The binder covers a largely nonpolar patch of the target, where the exposed edge of a β-sheet runs beside a helix. The target is UDP-N-acetylglucosamine 2-epimerase (non-hydrolyzing) from Burkholderiales, and the sequence used may be just one domain of it. The binder, a 63-residue minibinder, lays its first helix across the patch and pairs its third strand with the sheet edge.

Target sequence: MTLMPVKILIVCGTTRPEIIKLAPVYHFLWTQTWCEVRWLHTGQHQEMVDQILSCFDIAPDIVLTRAGSSLSEFSIGCRQQLDVVMDQEKWGVVIAQGDTESTFLGGLSAFYQRIPIAYVEAG

Starting binder sequence: VRVEAEAFDADTGKSYTAVVESDDDSEETQYRLIAEALAKALRAAGYGARNLFIKITVRPSDQ

Backbone model:
């Protein structure tokens, strides 16, 4: 038997709406045998985000380190770390939600790494 | 609730659509159907696809 579970990377930023919307998807995927899901937290404002993630019973699998204080510095540092994460394993799909910088950077990194990108949109 | 996953393979130009439905509009069911639709779309496109864009749309029963 050579079947391997699909590796799924959820890229989540620091905003409460992102976490609220992605947490149930993460927990459901965790119960599935066809995939292995990992939660990536982009690392901005870690102390407040850790409290929120704890409320949703999420211990992030991958936590990026903060880069600089400006949006530009954050964007560059976050993108570099995302590229490393996405290169370290064979990811089957990256899931993102919303219109945050983290969502954009996750999608951009996955696009250049040729990883499928799934965007969840409520109708 | 109806969940539709539309996958587009930019290398081949092919599209794949997976639809899953339930009479139940609960949030738990919506999230389960999102995961099911994603799984079906990935299987339909093939796990070797390298330029795949997937849009997942959730529509409650009263929309």
């Amino acid at each position: 038997m050579t079947l391997m579970p699909v590796k799924i990377l959820i890229v989540c930023g620091t905003t409460r709406p992102e976490i609220i919307k992605l947490a149930p998807v993460y927990h459901f995927l965790w119960t599935q045998t066809w995939c292995e899901v990992r939660w990536l937290h982009t690392g901005q404002h870690q102390e407040m985000v850790d409290q929120i993630l704890s409320c949703f019973d999420i211990a992030p699998d991958i936590v990026l380190t903060r880069a600089g204080s400006s949006l530009s510095e954050f964007s560059i540092g976050c993108r570099q770390q995302l590229d490393v994460v996405m290169d370290q394993e064979k990811w089957g799909v990256v899931i993102a939600q919303g219109d945050t910088e983290s969502t954009f950077l996750g999608g951009l990194s996955a696009f250049y790494q040729r990883i499928p990108i799934a965007y969840v949109e409520a109708g | 609730v109806r969940v539709e996953a539309e996958a587009f393979d930019a290398d081949t130009g092919k599209s794949y659509t997976a639809v899953v439905e339930s009479d139940d509009d609960s949030e738990e069911t919506q999230y389960r159907l999102i995961a099911e639709a994603l799984a079906k779309a990935l299987r339909a496109a093939g796990y070797g696809a390298r330029n795949l864009f997937i849009k997942i749309t959730v529509r409650p029963s009263d929309q």

All structures and binding effects described here are predicted, and none has been measured. Each mutant carries a swap in the binder and is compared with the working design, the best one so far, which at first is the starting sequence.

Binder Lys55, in the third strand, only grazes target Tyr119 and Glu121. Is K55N predicted to improve or worsen binding?

Result: Neither; it looks neutral in the prediction, and lysine stays. Asn55 forms a hydrogen bond to target Glu121, which may gain little because both groups could bond to water instead.

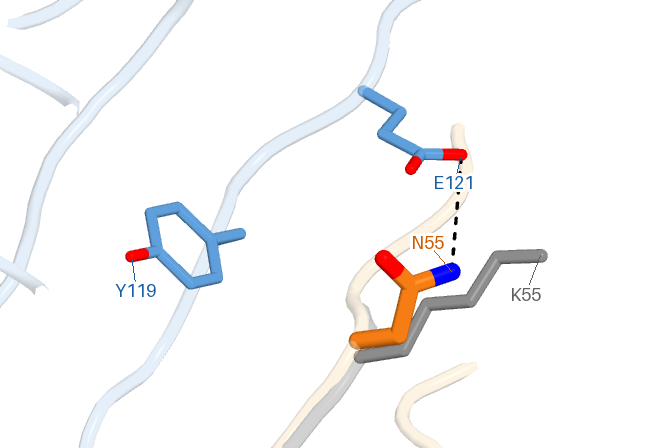
K55N is shown with the old side chain in gray, the new one in orange, and target Tyr119 and Glu121 in blue. These views use one predicted model apiece and draw its polar contacts as dashes; only those that persist from model to model count as bonds in the text.

Leu42, in the binder helix, rests against target Val93. Does L42I affect how the binder is predicted to bind?

Result: It seems to: modelled binding weakens, and the swap is dropped. Ile42 still meets target Val93 and also reaches Trp34, while binder Glu36 gains contact with target Phe28. The added contacts do not explain the loss, though isoleucine's branch near the backbone may suit this helical site less well.

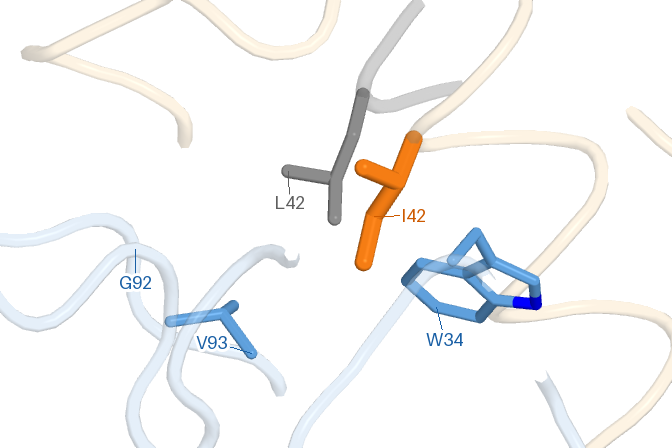
L42I is shown with target Trp34, Gly92 and Val93.

Phe53, in the binder's third strand, lies against target Ile117. How does F53W change predicted affinity?

Result: It probably leaves computed affinity unchanged, so phenylalanine stays. The larger ring touches target Phe111 as well as Ile117, which suggests room for extra bulk but little reward for it.

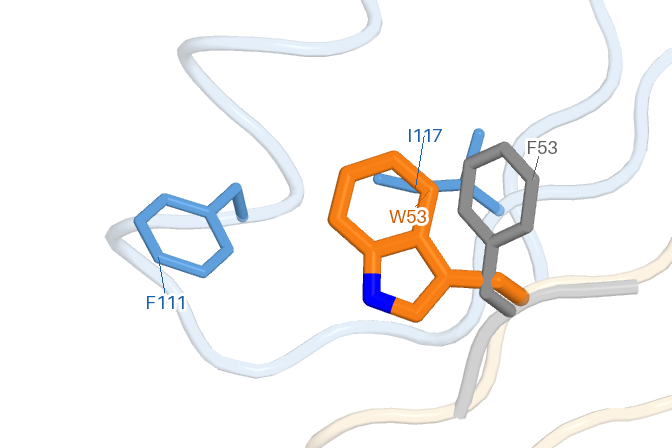
F53W is shown with target Phe111 and Ile117.

Ala35, in the binder helix, sits against target Phe28 and Leu29. Is A35F expected to enhance or reduce affinity?

Result: It is expected to reduce affinity greatly, and alanine stays. The mutant cannot be placed on the target with confidence. A likely reason is that the binder and target helices approach closely here, leaving room for a methyl group but not a ring.

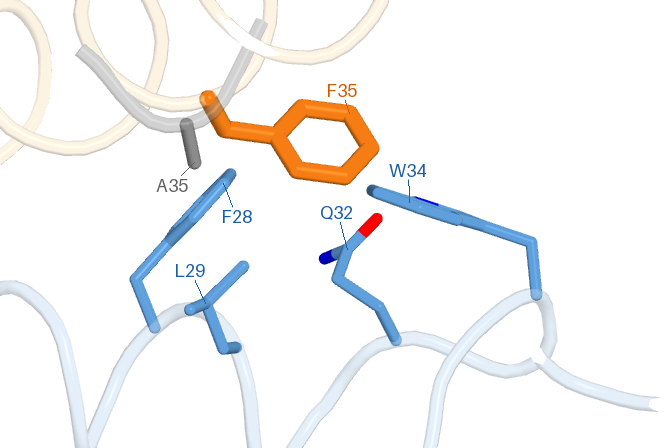
A35F is shown with target Phe28, Leu29, Gln32 and Trp34.

Ile54, in the binder's third strand, makes backbone hydrogen bonds with target Ile117 and Tyr119, and its side chain meets Ala118. Is I54E predicted to improve or worsen binding?

Result: It worsens predicted binding and is dropped. No reliable bound arrangement emerges. Glutamate can make the same backbone bonds in principle, so the cost probably comes from putting a polar, charged group in a nonpolar site.

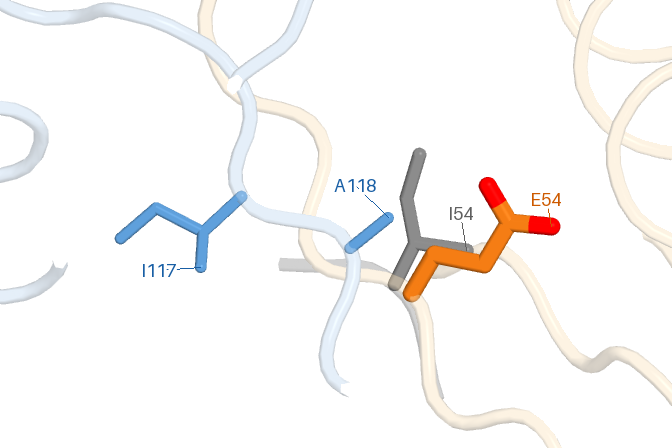
I54E is shown with target Ile117 and Ala118.

Leu42 reaches from the binder helix to target Val93. Does L42A affect modelled binding?

Result: It seems to: predicted binding weakens, and leucine stays. The mutant's contacts are uncertain, but alanine is probably too short to fill the space. Together with the isoleucine mutant, this suggests that both leucine's size and its shape matter.

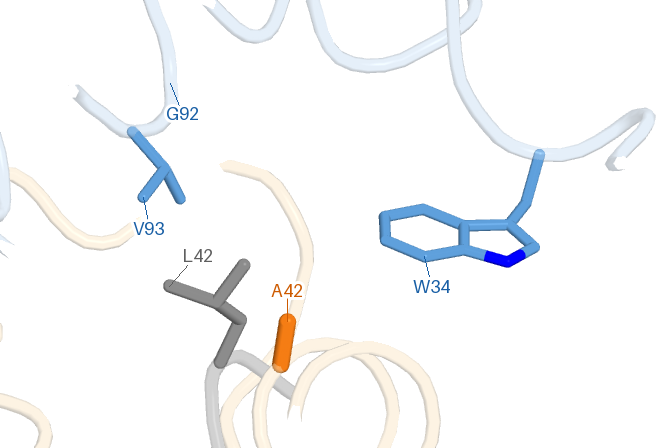
L42A is shown with target Trp34, Gly92 and Val93.

Leu38, in the binder helix, presses on Ile95 in the target sheet. How does L38E change predicted affinity?

Result: It probably lowers it, with a large computed loss, and the swap is dropped. The prediction does not settle on a bound position. Burying a carboxylate among nonpolar side chains would strip away its water without supplying a partner, a plausible cause.

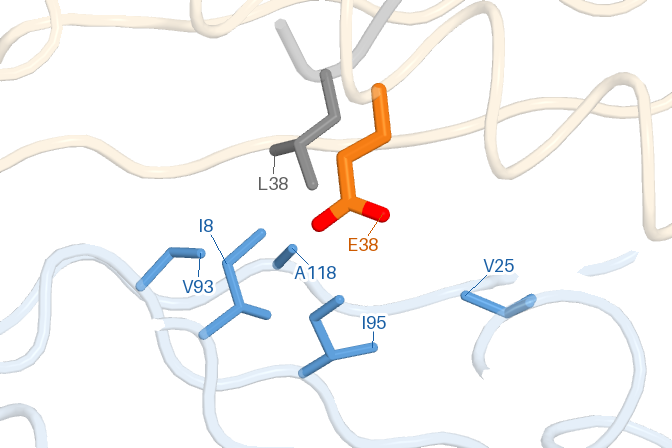
L38E is shown with target Ile8, Val25, Val93, Ile95 and Ala118.

Binder Leu38, against target Ile95, is next exchanged for an uncharged amide. Is L38N expected to enhance or reduce affinity?

Result: It is expected to reduce affinity sharply, so leucine stays. Again there is no trustworthy model of the complex. Since asparagine is neutral, charge alone cannot account for both losses, and the site appears to need a hydrophobic side chain.

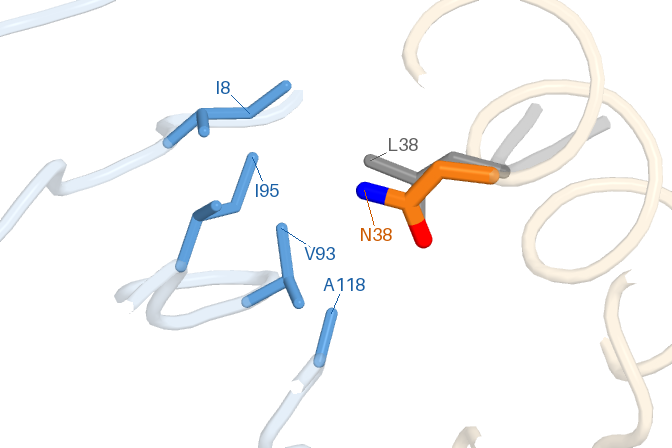
L38N is shown with target Ile8, Val93, Ile95 and Ala118.

Val58, late in the binder's third strand, bonds through its backbone to target Glu121 and touches Ala122. Is V58F predicted to improve or worsen binding?

Result: Neither; computed binding is about the same, and valine stays. Phe58 contacts target Val120, Glu121 and Ala122 and makes backbone bonds with Glu121 and Gly123. Binder Lys55 also settles against target Glu121. The strand's end may be open enough to accept a ring without burying it usefully.

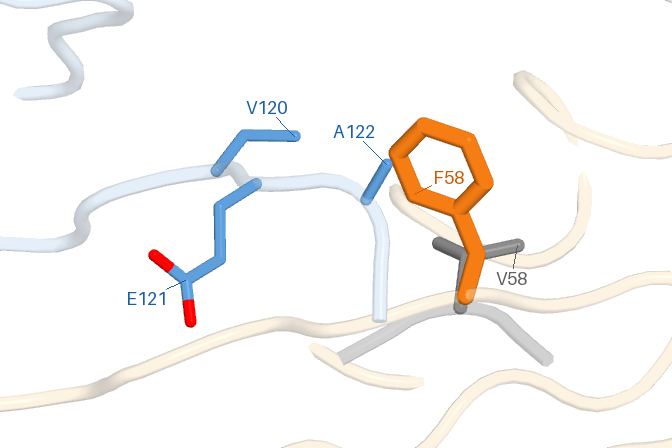
V58F is shown with target Val120, Glu121 and Ala122.

Ala39, in the binder helix, touches Trp34 in a target loop. Does A39V affect predicted binding?

Result: It seems to: modelled binding weakens, and the swap is dropped. Val39 meets the same tryptophan, so the contacts offer no explanation. Valine may pay the usual cost of β-branching in a helix without reaching far enough to compensate.

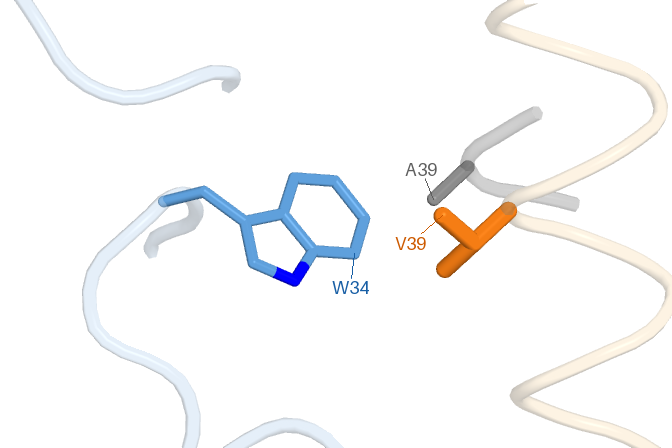
A39V is shown with target Trp34.

Binder Ile54 lies on target Ala118 while its backbone pairs with Ile117 and Tyr119. How does I54T change predicted affinity?

Result: It probably lowers computed affinity, and isoleucine stays. The binder's placement becomes uncertain. Threonine suits strands but is smaller and more polar, so, as with glutamate, lost nonpolar packing is the likely cause.

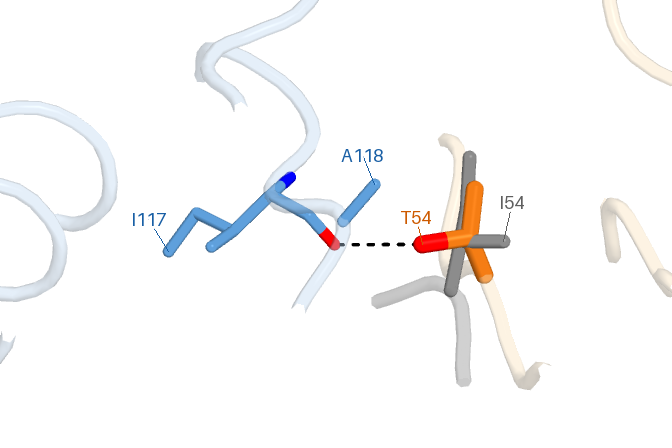
I54T is shown with target Ile117 and Ala118.

Leu52, early in the binder's third strand, leans on target Pro116 and bonds through its backbone to Ile117. Is L52W expected to enhance or reduce affinity?

Result: It is expected to reduce it, and leucine stays. Trp52 keeps the same interactions, which leaves the loss unexplained. The bulky indole may simply fit less comfortably.

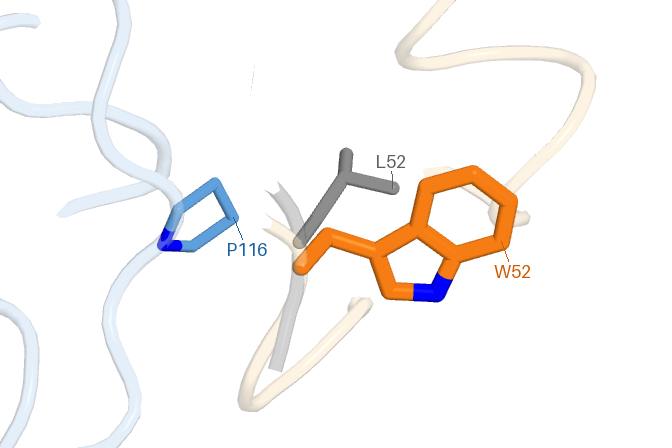
L52W is shown with target Pro116.

Arg32, in the binder helix, lies along target Phe28. Does R32E affect modelled binding?

Result: It does not appear to in the prediction, and arginine stays. Glu32 also contacts target Phe28. Tolerance of a charge reversal suggests that this contact depends little on the charged tip.

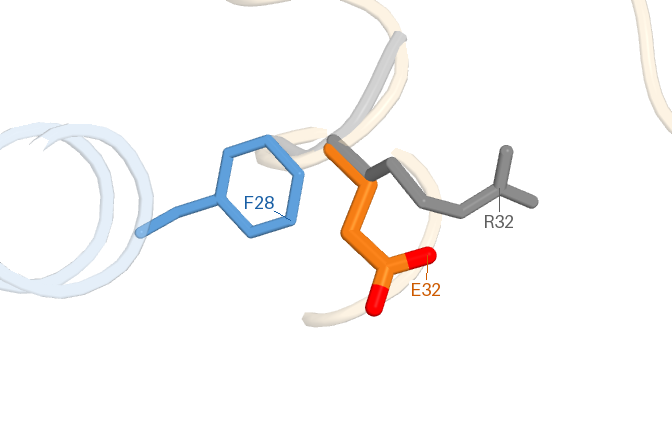
R32E is shown with target Phe28.

Binder Ala39 offers a methyl group to target Trp34. Is A39I predicted to improve or worsen binding?

Result: Neither; it is predicted to be neutral and is not carried forward. Ile39 keeps the contact with target Trp34. It is a carbon longer than valine, and that reach may offset the cost of branching.

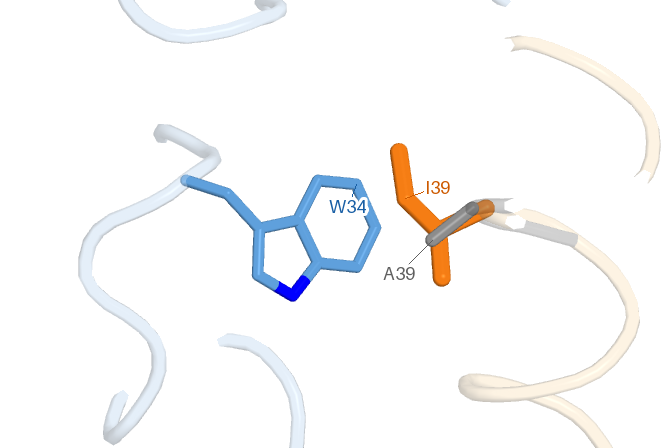
A39I is shown with target Trp34.

Asp11, in a binder loop, just brushes target Arg114. How does D11E change predicted affinity?

Result: It probably leaves computed affinity unchanged, so aspartate stays. Glu11 forms a salt bridge with target Arg114. Such a pair between loops may bring little because water and flexibility both compete with it.

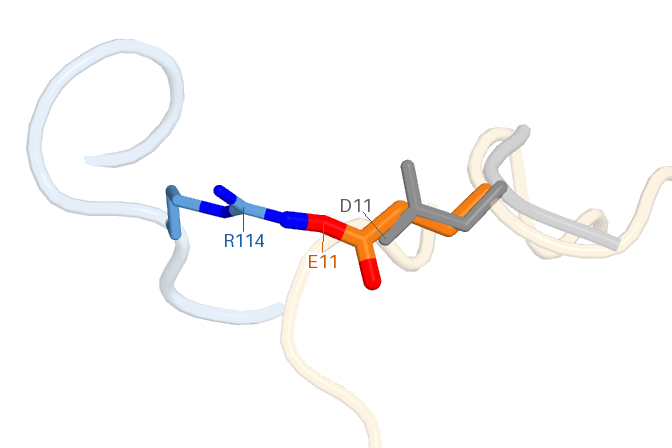
D11E is shown with target Arg114.

Ala39 in the binder helix faces the ring of target Trp34. Is A39Q expected to enhance or reduce affinity?

Result: It is expected to enhance it, and this mutant becomes the working design. Gln39 still lies against target Trp34, so the gain involves no new partner. Glutamine is long, unbranched near the backbone and comfortable in helices, and it may follow the ring better than alanine, valine or isoleucine can.

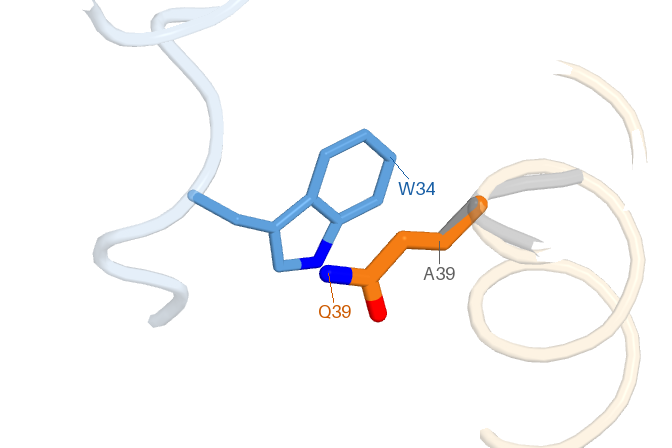
A39Q is shown with target Trp34.

Tyr31, in the binder helix, rests on Pro24 in the target helix. Is Y31G, added to the working design carrying Gln39, predicted to improve or worsen binding?

Result: It improves predicted binding greatly, and the swap is kept. Gly31 only skims target Pro24 and Val25, but target Lys21 now forms a salt bridge with binder Glu27 and a hydrogen bond with binder Gln30. Binder Leu38 loses a contact with target Trp34. The tyrosine may have propped the helices apart, so that removing it lets the start of the binder helix move closer.

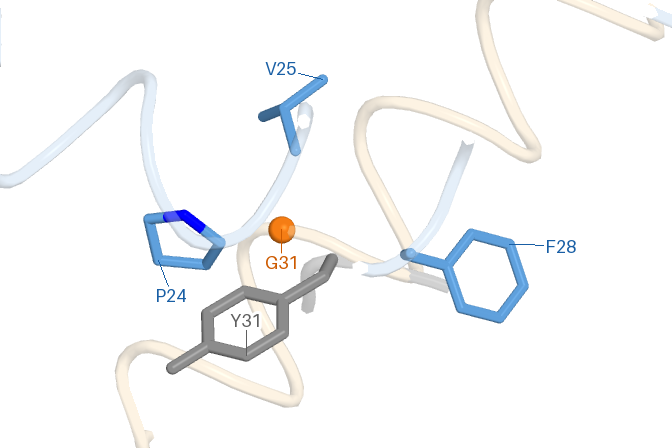
Y31G is shown with target Pro24, Val25 and Phe28.

The best design overall carries A39Q and Y31G. It is predicted to bind far better than the starting design, and its interface is modelled with confidence.

Final binder sequence: VRVEAEAFDADTGKSYTAVVESDDDSEETQGRLIAEALQKALRAAGYGARNLFIKITVRPSDQ

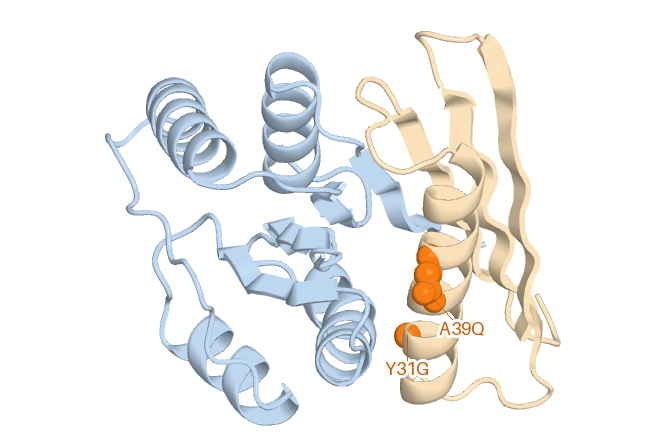
The whole final complex is shown with the target in pale blue, the binder in pale orange, and the swaps Y31G and A39Q marked by orange spheres.

The predictions favor a binder that pairs with the target's sheet edge and covers the neighboring nonpolar face with a helix. Binder Leu52, Ile54, Ile56 and Val58 supply backbone hydrogen bonds along target Ile117 to Gly123. Medium-sized hydrophobic side chains suit the core: binder Leu38 and Leu42 over target Val93 and Ile95, binder Ile54 on target Ala118, and binder Leu52 on target Pro116.

Where the helices meet, small residues are favored, with glycine at binder position 31 and alanine at 35. In that arrangement, binder Glu27 and Gln30 can reach target Lys21. Glutamine does best of the residues tried at binder position 39, and in the final model it both touches target Trp34 and hydrogen-bonds to it.

The predictions argue against polar side chains at binder positions 38 and 54, large rings at 35 and 52, alanine or isoleucine at 42, and valine at 39. The swaps tried at 11, 32, 53, 55 and 58 change little, even when they add contacts, so a close fit in the core appears to matter more than extra interactions around it.